# Mutating a nanobody against a bacterial glutaredoxin family protein

The target is a bacterial glutaredoxin family protein.

Target sequence: MNIAIYKKTGCPWAAAVAAFLKAQDIPFEERDMTQNPDFKREVEEKSGQSKSPTLIIDGEVLPNASVEQVFEVLQKKK

Starting nanobody, numbered sequentially along the chain: QVQLQESGGGLVQAGGSLRLSCAASGGTSGISAIGWFRQAPGKEREFVAASLWRYGITYYADSVRGRFTISRDNAKNTVYLEMNSLKPEDTAVYYCAATQGRIGNWLIPEGYDFWGQGTQVTVSS

In silico complex, binder last:
């Protein structure tokens, strides 16, 4: 399972989703768009937007992602 | 409406243990998450630990991981915070908090709708 979190530096919503994944020992990559504009361009190319957080889970795009949306996607992959 | 009551605080020496209780009443079947926060004098309320019942997970702040444990007694509608290896830095008023339904930002106080009155924990050196 490949998970990327595109986020702005210090975004509390991104922190809540990251902690949700960490609590389950689910690996993910954080891509901070504030510190590296290439990540902002990358998520815009993949999804048409750059809201924080945007998750990409095995190619499925979750713009402005909530823990509930992430949970639902993870449940479908069991 | 959900009501929360903390208990179990007190004075303890460094290295000691305490167990805090958070008794929930009134409409408790809809609770989706329980969080523990703490506030030391002159500081902001900070996240300690949470149990996301809706998702079956727990999470601890780095400062308490390995020392604190959340547990639950469904028969009593009570959540516990077991605190071991206490340090003077753990001195604070401890609050339990709950939300119902959809879980928002569970790492910050604004993510919780119901709060207890707080219980004082004092760890002496």
């Amino acid at each position: 399972m490949n998970i990327a979190i595109y986020k702005k530096t210090g975004c509390p919503w991104a922190a809540a989703v990251a902690a949700f994944l960490k609590a389950q020992d689910i690996p993910f990559e954080e891509r901070d768009m504030t510190q590296n504009p290439d990540f902002k361009r990358e998520v815009e190319e993949k999804s048409g937007q750059s809201k924080s957080p945007t998750l990409i889970i095995d190619g499925e795009v979750l713009p402005n992602a909530s823990v509930e949306q992430v949970f639902e996607v993870l449940q479908k992959k069991k | 409406q959900v009501q929360l009551q903390e208990s179990g605080g007190g004075l303890v020496q460094a290295g000691g243990s305490l167990r805090l209780s958070c008794a929930a009443s009134g409409g408790t079947s809809g609770i989706s998450a329980i969080g523990w926060f703490r506030q030391a004098p002159g500081k902001e309320r900070e996240f300690v630990a949470a149990s996301l019942w809706r998702y079956g997970i727990t999470y601890y702040a780095d400062s308490v991981r390995g020392r604190f444990t959340i547990s639950r007694d469904n028969a009593k509608n009570t959540v516990y915070l077991e605190m071991n290896s206490l340090k003077p830095e753990d001195t604070a008023v401890y609050y339990c908090a709950a939300t119902q339904g959809r879980i928002g930002n569970w790492l910050i106080p604004e993510g919780y709708d119901f709060w207890g009155q707080g219980t004082q924990v004092t760890v002496s050196s």

All structures and effects on binding described here were computed, not measured.

## Round 1: Y59N

Y59N in CDR2 brought a large predicted loss against the starting design. The tyrosine had rested on the target's helical A19 and A23, whereas the variant could not be placed reliably on the target. Asparagine is probably too short and polar to cover these alanines.

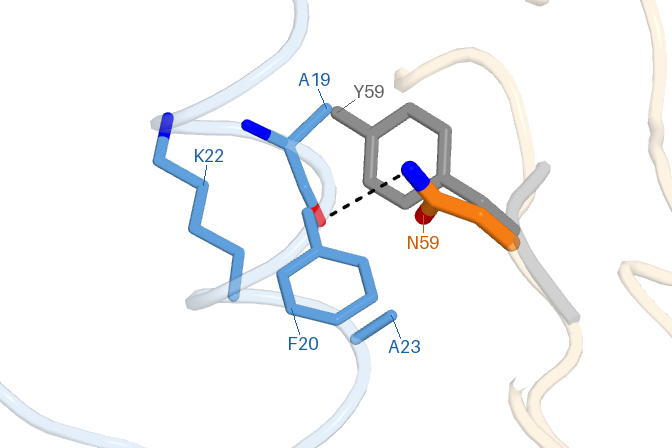
Y59N beside target A19, F20, K22 and A23, with the old side chain gray, the new one orange and the target's residues blue. The close-ups each come from a single predicted structure, whose polar contacts are dashed; the text goes by what most predictions agree on, which may be fewer bonds.

## Round 2: L107V

With L107V in CDR3, the design ranked worse. Leucine had spanned target A15, A16 and A19, but the shorter valine reached only A15. Binder I108 picked up target P12, while binder N105 lost its hydrogen bond to that proline's backbone. Leucine's extra reach appears to matter.

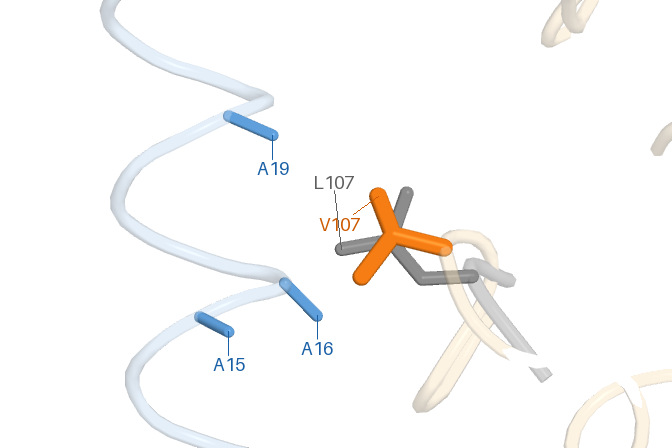
L107V near target A15, A16 and A19.

## Round 3: Y59L

Y59L was predicted to destabilize the complex. Leucine kept target A19 but missed A23. Elsewhere, binder I57 also lost A23, and binder W106 gave up its packing against A16 and A19 while gaining V67. Hydrophobic character alone seems insufficient at position 59.

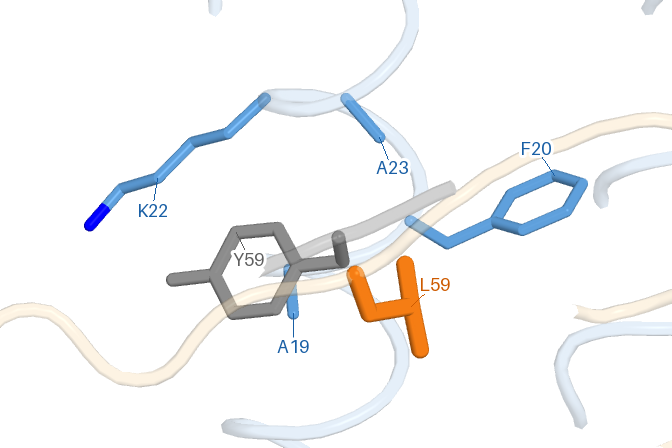
Y59L near target A19, F20, K22 and A23.

## Round 4: N105F

N105F in CDR3 gave a predicted gain and became the current lead. Phenylalanine kept asparagine's contacts with target P12 and W13 but gave up its hydrogen bond to the P12 backbone. A nonpolar side chain plausibly suits these two rings better. Elsewhere, binder Y59 and I108 gained target K22 and P12 respectively, while binder Y55 lost E68 and L107 lost A16.

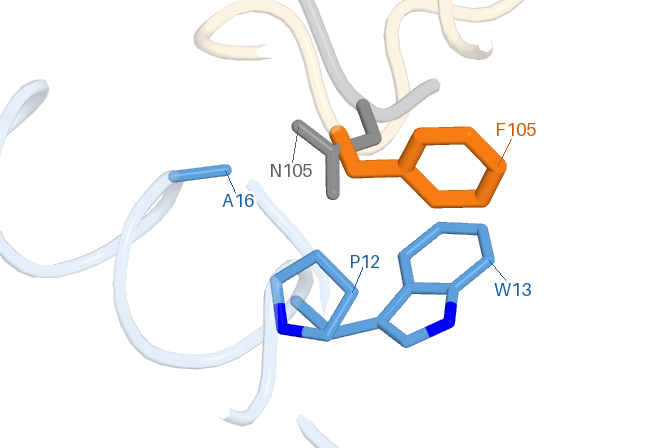
N105F with target P12, W13 and A16.

## Round 5: Y59H

Y59H ranked far worse than the current lead. Tyrosine had been lying against target A19, K22 and A23, and histidine left the binding arrangement uncertain. Its smaller, more polar ring may cover this stretch of helix poorly.

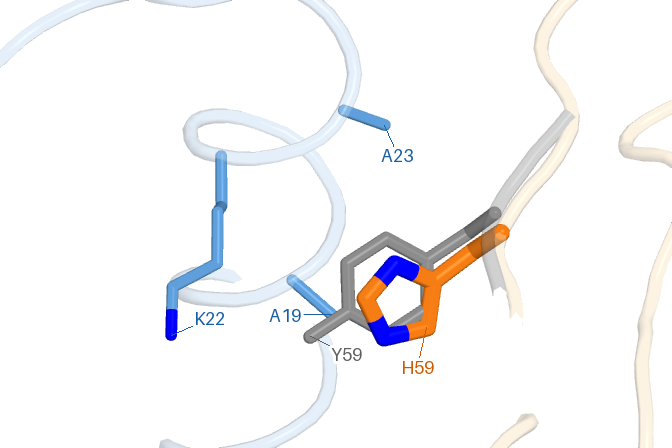
Y59H alongside target A19, K22 and A23.

## Round 6: Y55W

A predicted loss followed Y55W in CDR2. Tryptophan retained tyrosine's contacts with target F20, V67 and F71 and added E68, so the contacts do not explain the result. The bulkier ring may simply fit this mostly hydrophobic patch less comfortably.

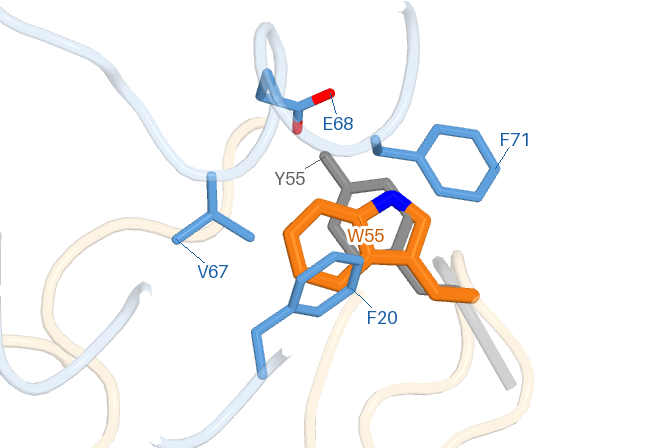
Y55W among target F20, V67, E68 and F71.

## Round 7: G104D

G104D in CDR3 was predicted to stabilize the complex, and it joined N105F in the current lead. Glycine had only grazed target W13 and A16, and aspartate was similarly peripheral, brushing A16 and V67. However, binder Y55 gained a hydrogen bond to target E68. The benefit may be indirect, perhaps because replacing a flexible glycine steadies the loop.

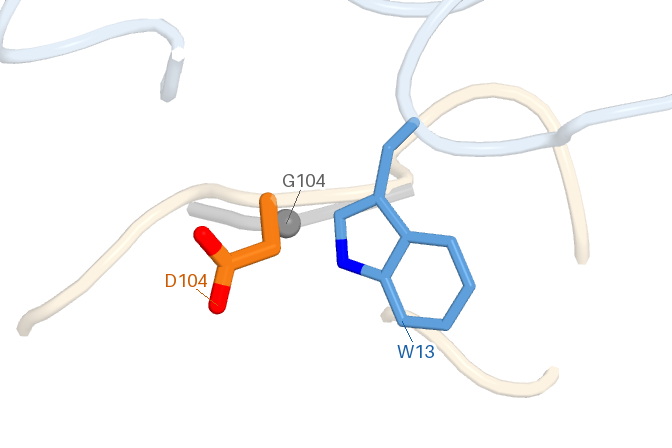
G104D near target W13.

## Round 8: I34V

I34V in CDR1 left the ranking essentially unchanged and was not kept. Neither side chain made lasting contact with the target, which probably explains why removing one methyl group mattered so little.

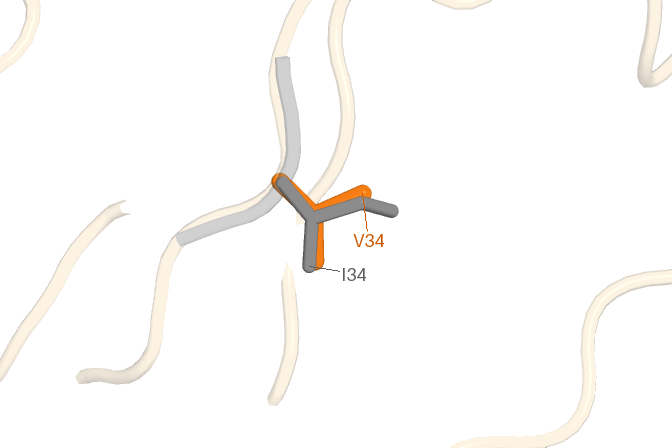
I34V, with no target residue close enough to be drawn.

## Round 9: L107Y

L107Y produced a large predicted loss. In the current lead, leucine sat against target A15 and A19, but with tyrosine no dependable complex emerged. A long, rigid aromatic side chain may be too bulky so close to the helix.

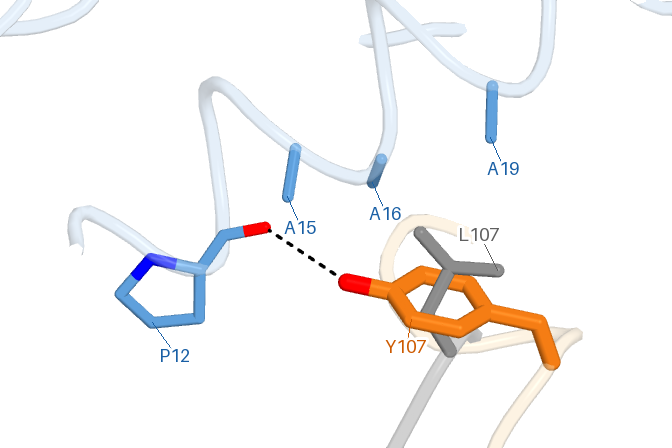
L107Y beside target P12, A15, A16 and A19.

## Round 10: L107K

The L107K variant ranked far worse. Leucine's contacts with target A15 and A19 gave way to an unresolved binding mode, and alanines offer nothing to offset lysine's charge. Together with valine and tyrosine, this suggests that the site selects for both leucine's size and its nonpolar character.

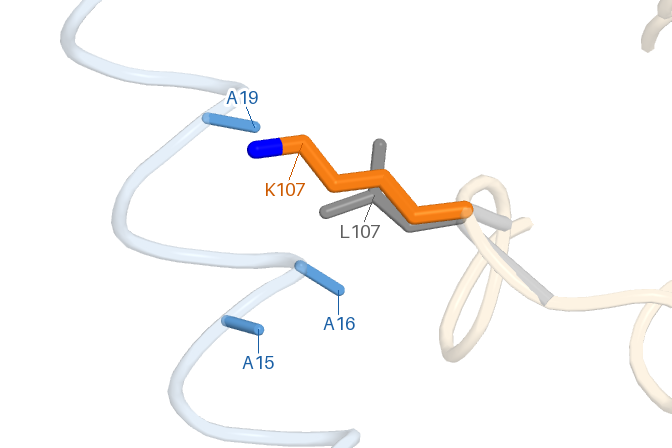
L107K, laid onto the earlier design's pose, with target A15, A16 and A19.

## Round 11: R54N

R54N in CDR2 was predicted to destabilize the complex severely. Arginine had formed a salt bridge with target E68, whereas the short, neutral asparagine found no stable partner. Binder Y55 also lost its hydrogen bond to E68. New contacts from binder L52 to target F20 and binder I103 to target V67 apparently could not make up for releasing the glutamate.

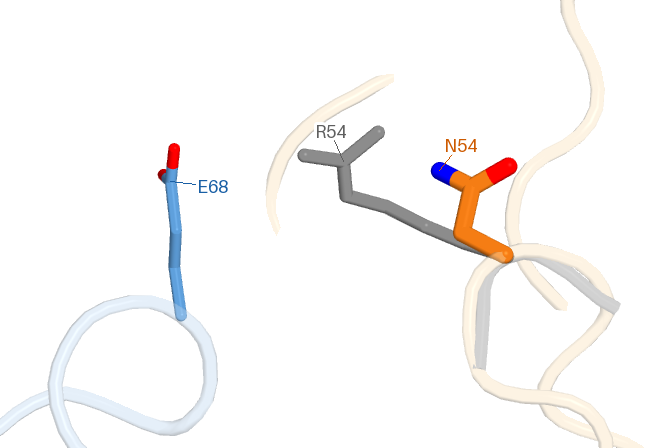
R54N with target E68.

## Round 12: Y59F

Y59F caused a large predicted loss. Tyrosine had covered target A19 and A23, and removing only its hydroxyl left the nanobody without a trustworthy placement. This points to a role for the hydroxyl, although no hydrogen bond from it to the target was seen. The contacts do not explain why leucine had been less damaging.

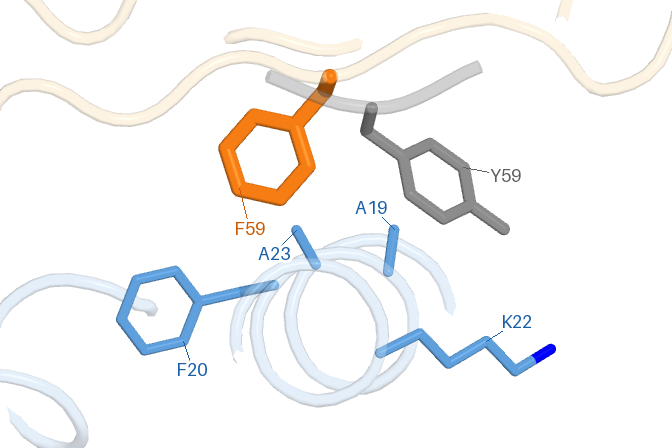
Y59F near target A19, F20, K22 and A23.

## Round 13: Y55H

Y55H ranked far below the current lead. Histidine preserved the hydrogen bond to target E68 and the contacts with F20 and F71, but no longer packed against V67 or E68. Binder F105 lost target P12, while binder L52 and I103 gained F20 and V67 respectively. With both a smaller and a larger ring disfavored, tyrosine seems the closest fit.

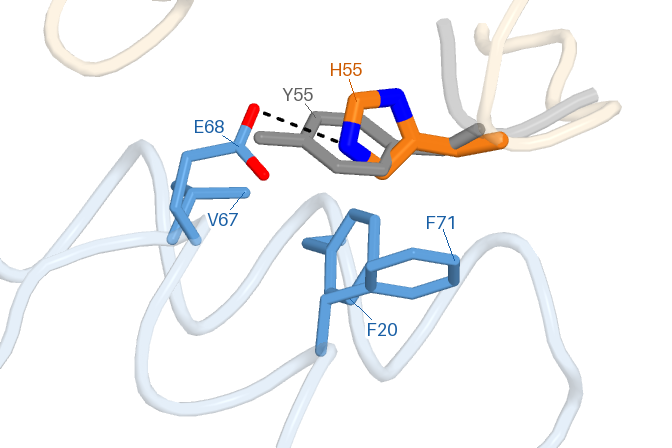
Y55H among target F20, V67, E68 and F71.

## Round 14: Y59N

Y59N, now made in the lead carrying G104D and N105F, again gave a large predicted loss. Tyrosine's contacts with target A19 and A23 were once more replaced by an uncertain placement. The CDR3 mutations evidently had not eased the dependence on this CDR2 residue.

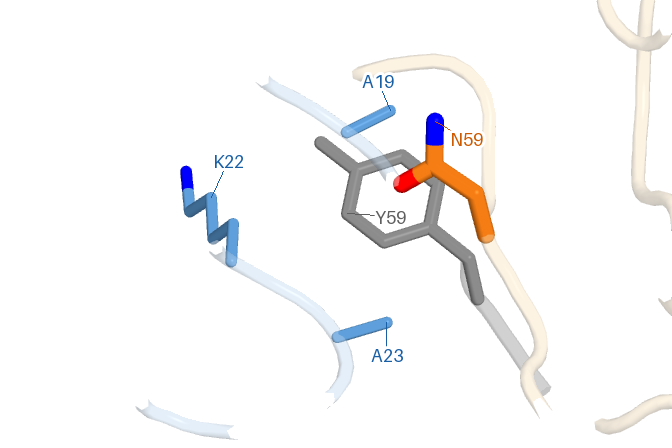
Y59N alongside target A19, K22 and A23.

## Round 15: I108M

I108M in CDR3 made no appreciable difference to predicted binding, so isoleucine stayed. Both side chains merely skimmed target P12, suggesting that this edge position tolerates either nonpolar shape.

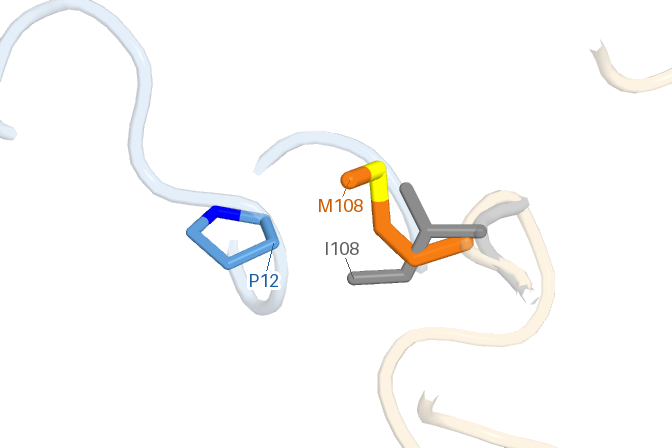
I108M near target P12.

## Round 16: F105L

F105L ranked better and became the current lead. Leucine touched target P12 and W13 just as phenylalanine had, so the contacts alone do not account for the predicted gain. The progression from asparagine to phenylalanine to leucine suggests that the site prefers a nonpolar group, and that a compact one may nestle better against the two rings.

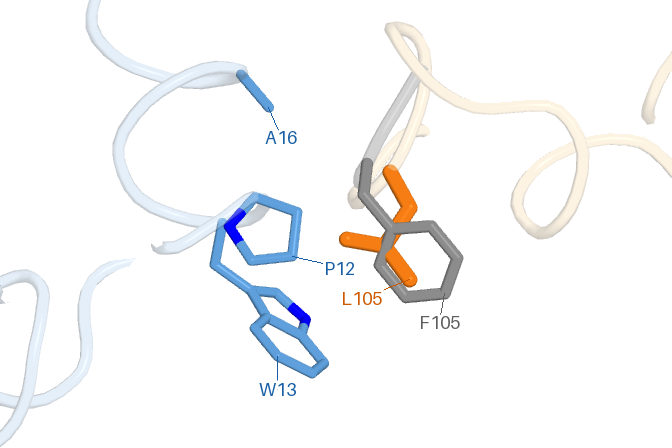
F105L with target P12, W13 and A16.

## Round 17: W106F

W106F in CDR3 was predicted to destabilize the complex. Phenylalanine kept target A16 and A19 but lost F20 and the hydrogen bond to the A16 backbone, consistent with its smaller ring and lack of an indole NH. Binder Y55 also lost target V67, and I57 lost A23. New contacts from binder I103 to V67 and D104 to S66, plus a hydrogen bond from D104 to the V67 backbone, apparently did not compensate.

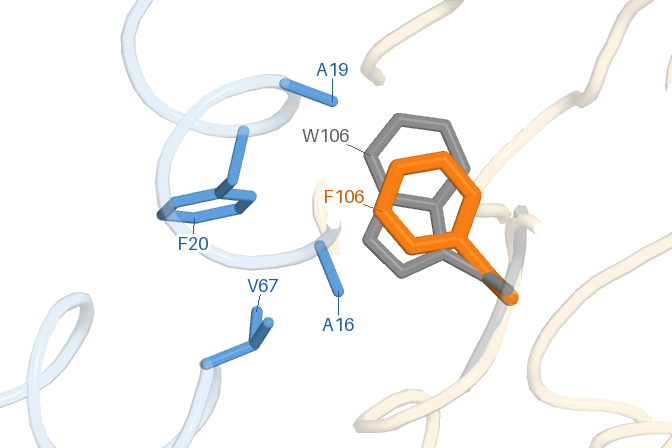
W106F beside target A16, A19, F20 and V67.

## The final design

The best design was the lead from round 16, carrying G104D + N105L relative to the start. It ranked far better than the starting nanobody, and its interface was predicted with confidence.

Final sequence: QVQLQESGGGLVQAGGSLRLSCAASGGTSGISAIGWFRQAPGKEREFVAASLWRYGITYYADSVRGRFTISRDNAKNTVYLEMNSLKPEDTAVYYCAATQGRIDLWLIPEGYDFWGQGTQVTVSS

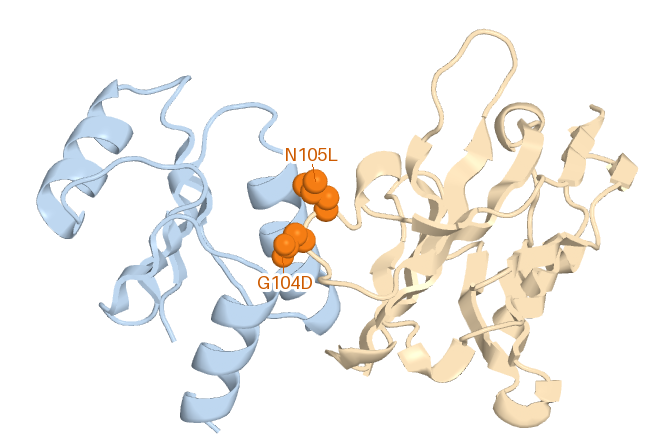
The whole final complex, with the target pale blue, the binder pale orange and the side chains that differ from the start as orange spheres.

## What this target wants from a binder

The predictions favored close-fitting cover for a largely nonpolar, helical surface, together with polar bonds to target E68 and the A16 backbone.

In CDR2, they favored arginine at 54 for the salt bridge to target E68, and tyrosine at 55 to cover F20, V67 and F71 while hydrogen bonding to E68. Position 59 preferred tyrosine, lying along target A19, K22 and A23, over every replacement tried. Binder I57 met target F20, A23 and Q24 but was never varied.

In CDR3, the predictions favored leucine at 105 against target P12 and W13, tryptophan at 106 for A16, A19, F20 and the backbone hydrogen bond, and leucine at 107 over A15, A16 and A19. Aspartate was preferred to glycine at 104, probably for an indirect reason, while positions 34 and 108 tolerated conservative mutations.

The changes to avoid, by these predictions, were removing the salt bridge, altering the aromatic side chains at 55, 59 or 106, and putting a shorter, bulkier or charged residue at 107.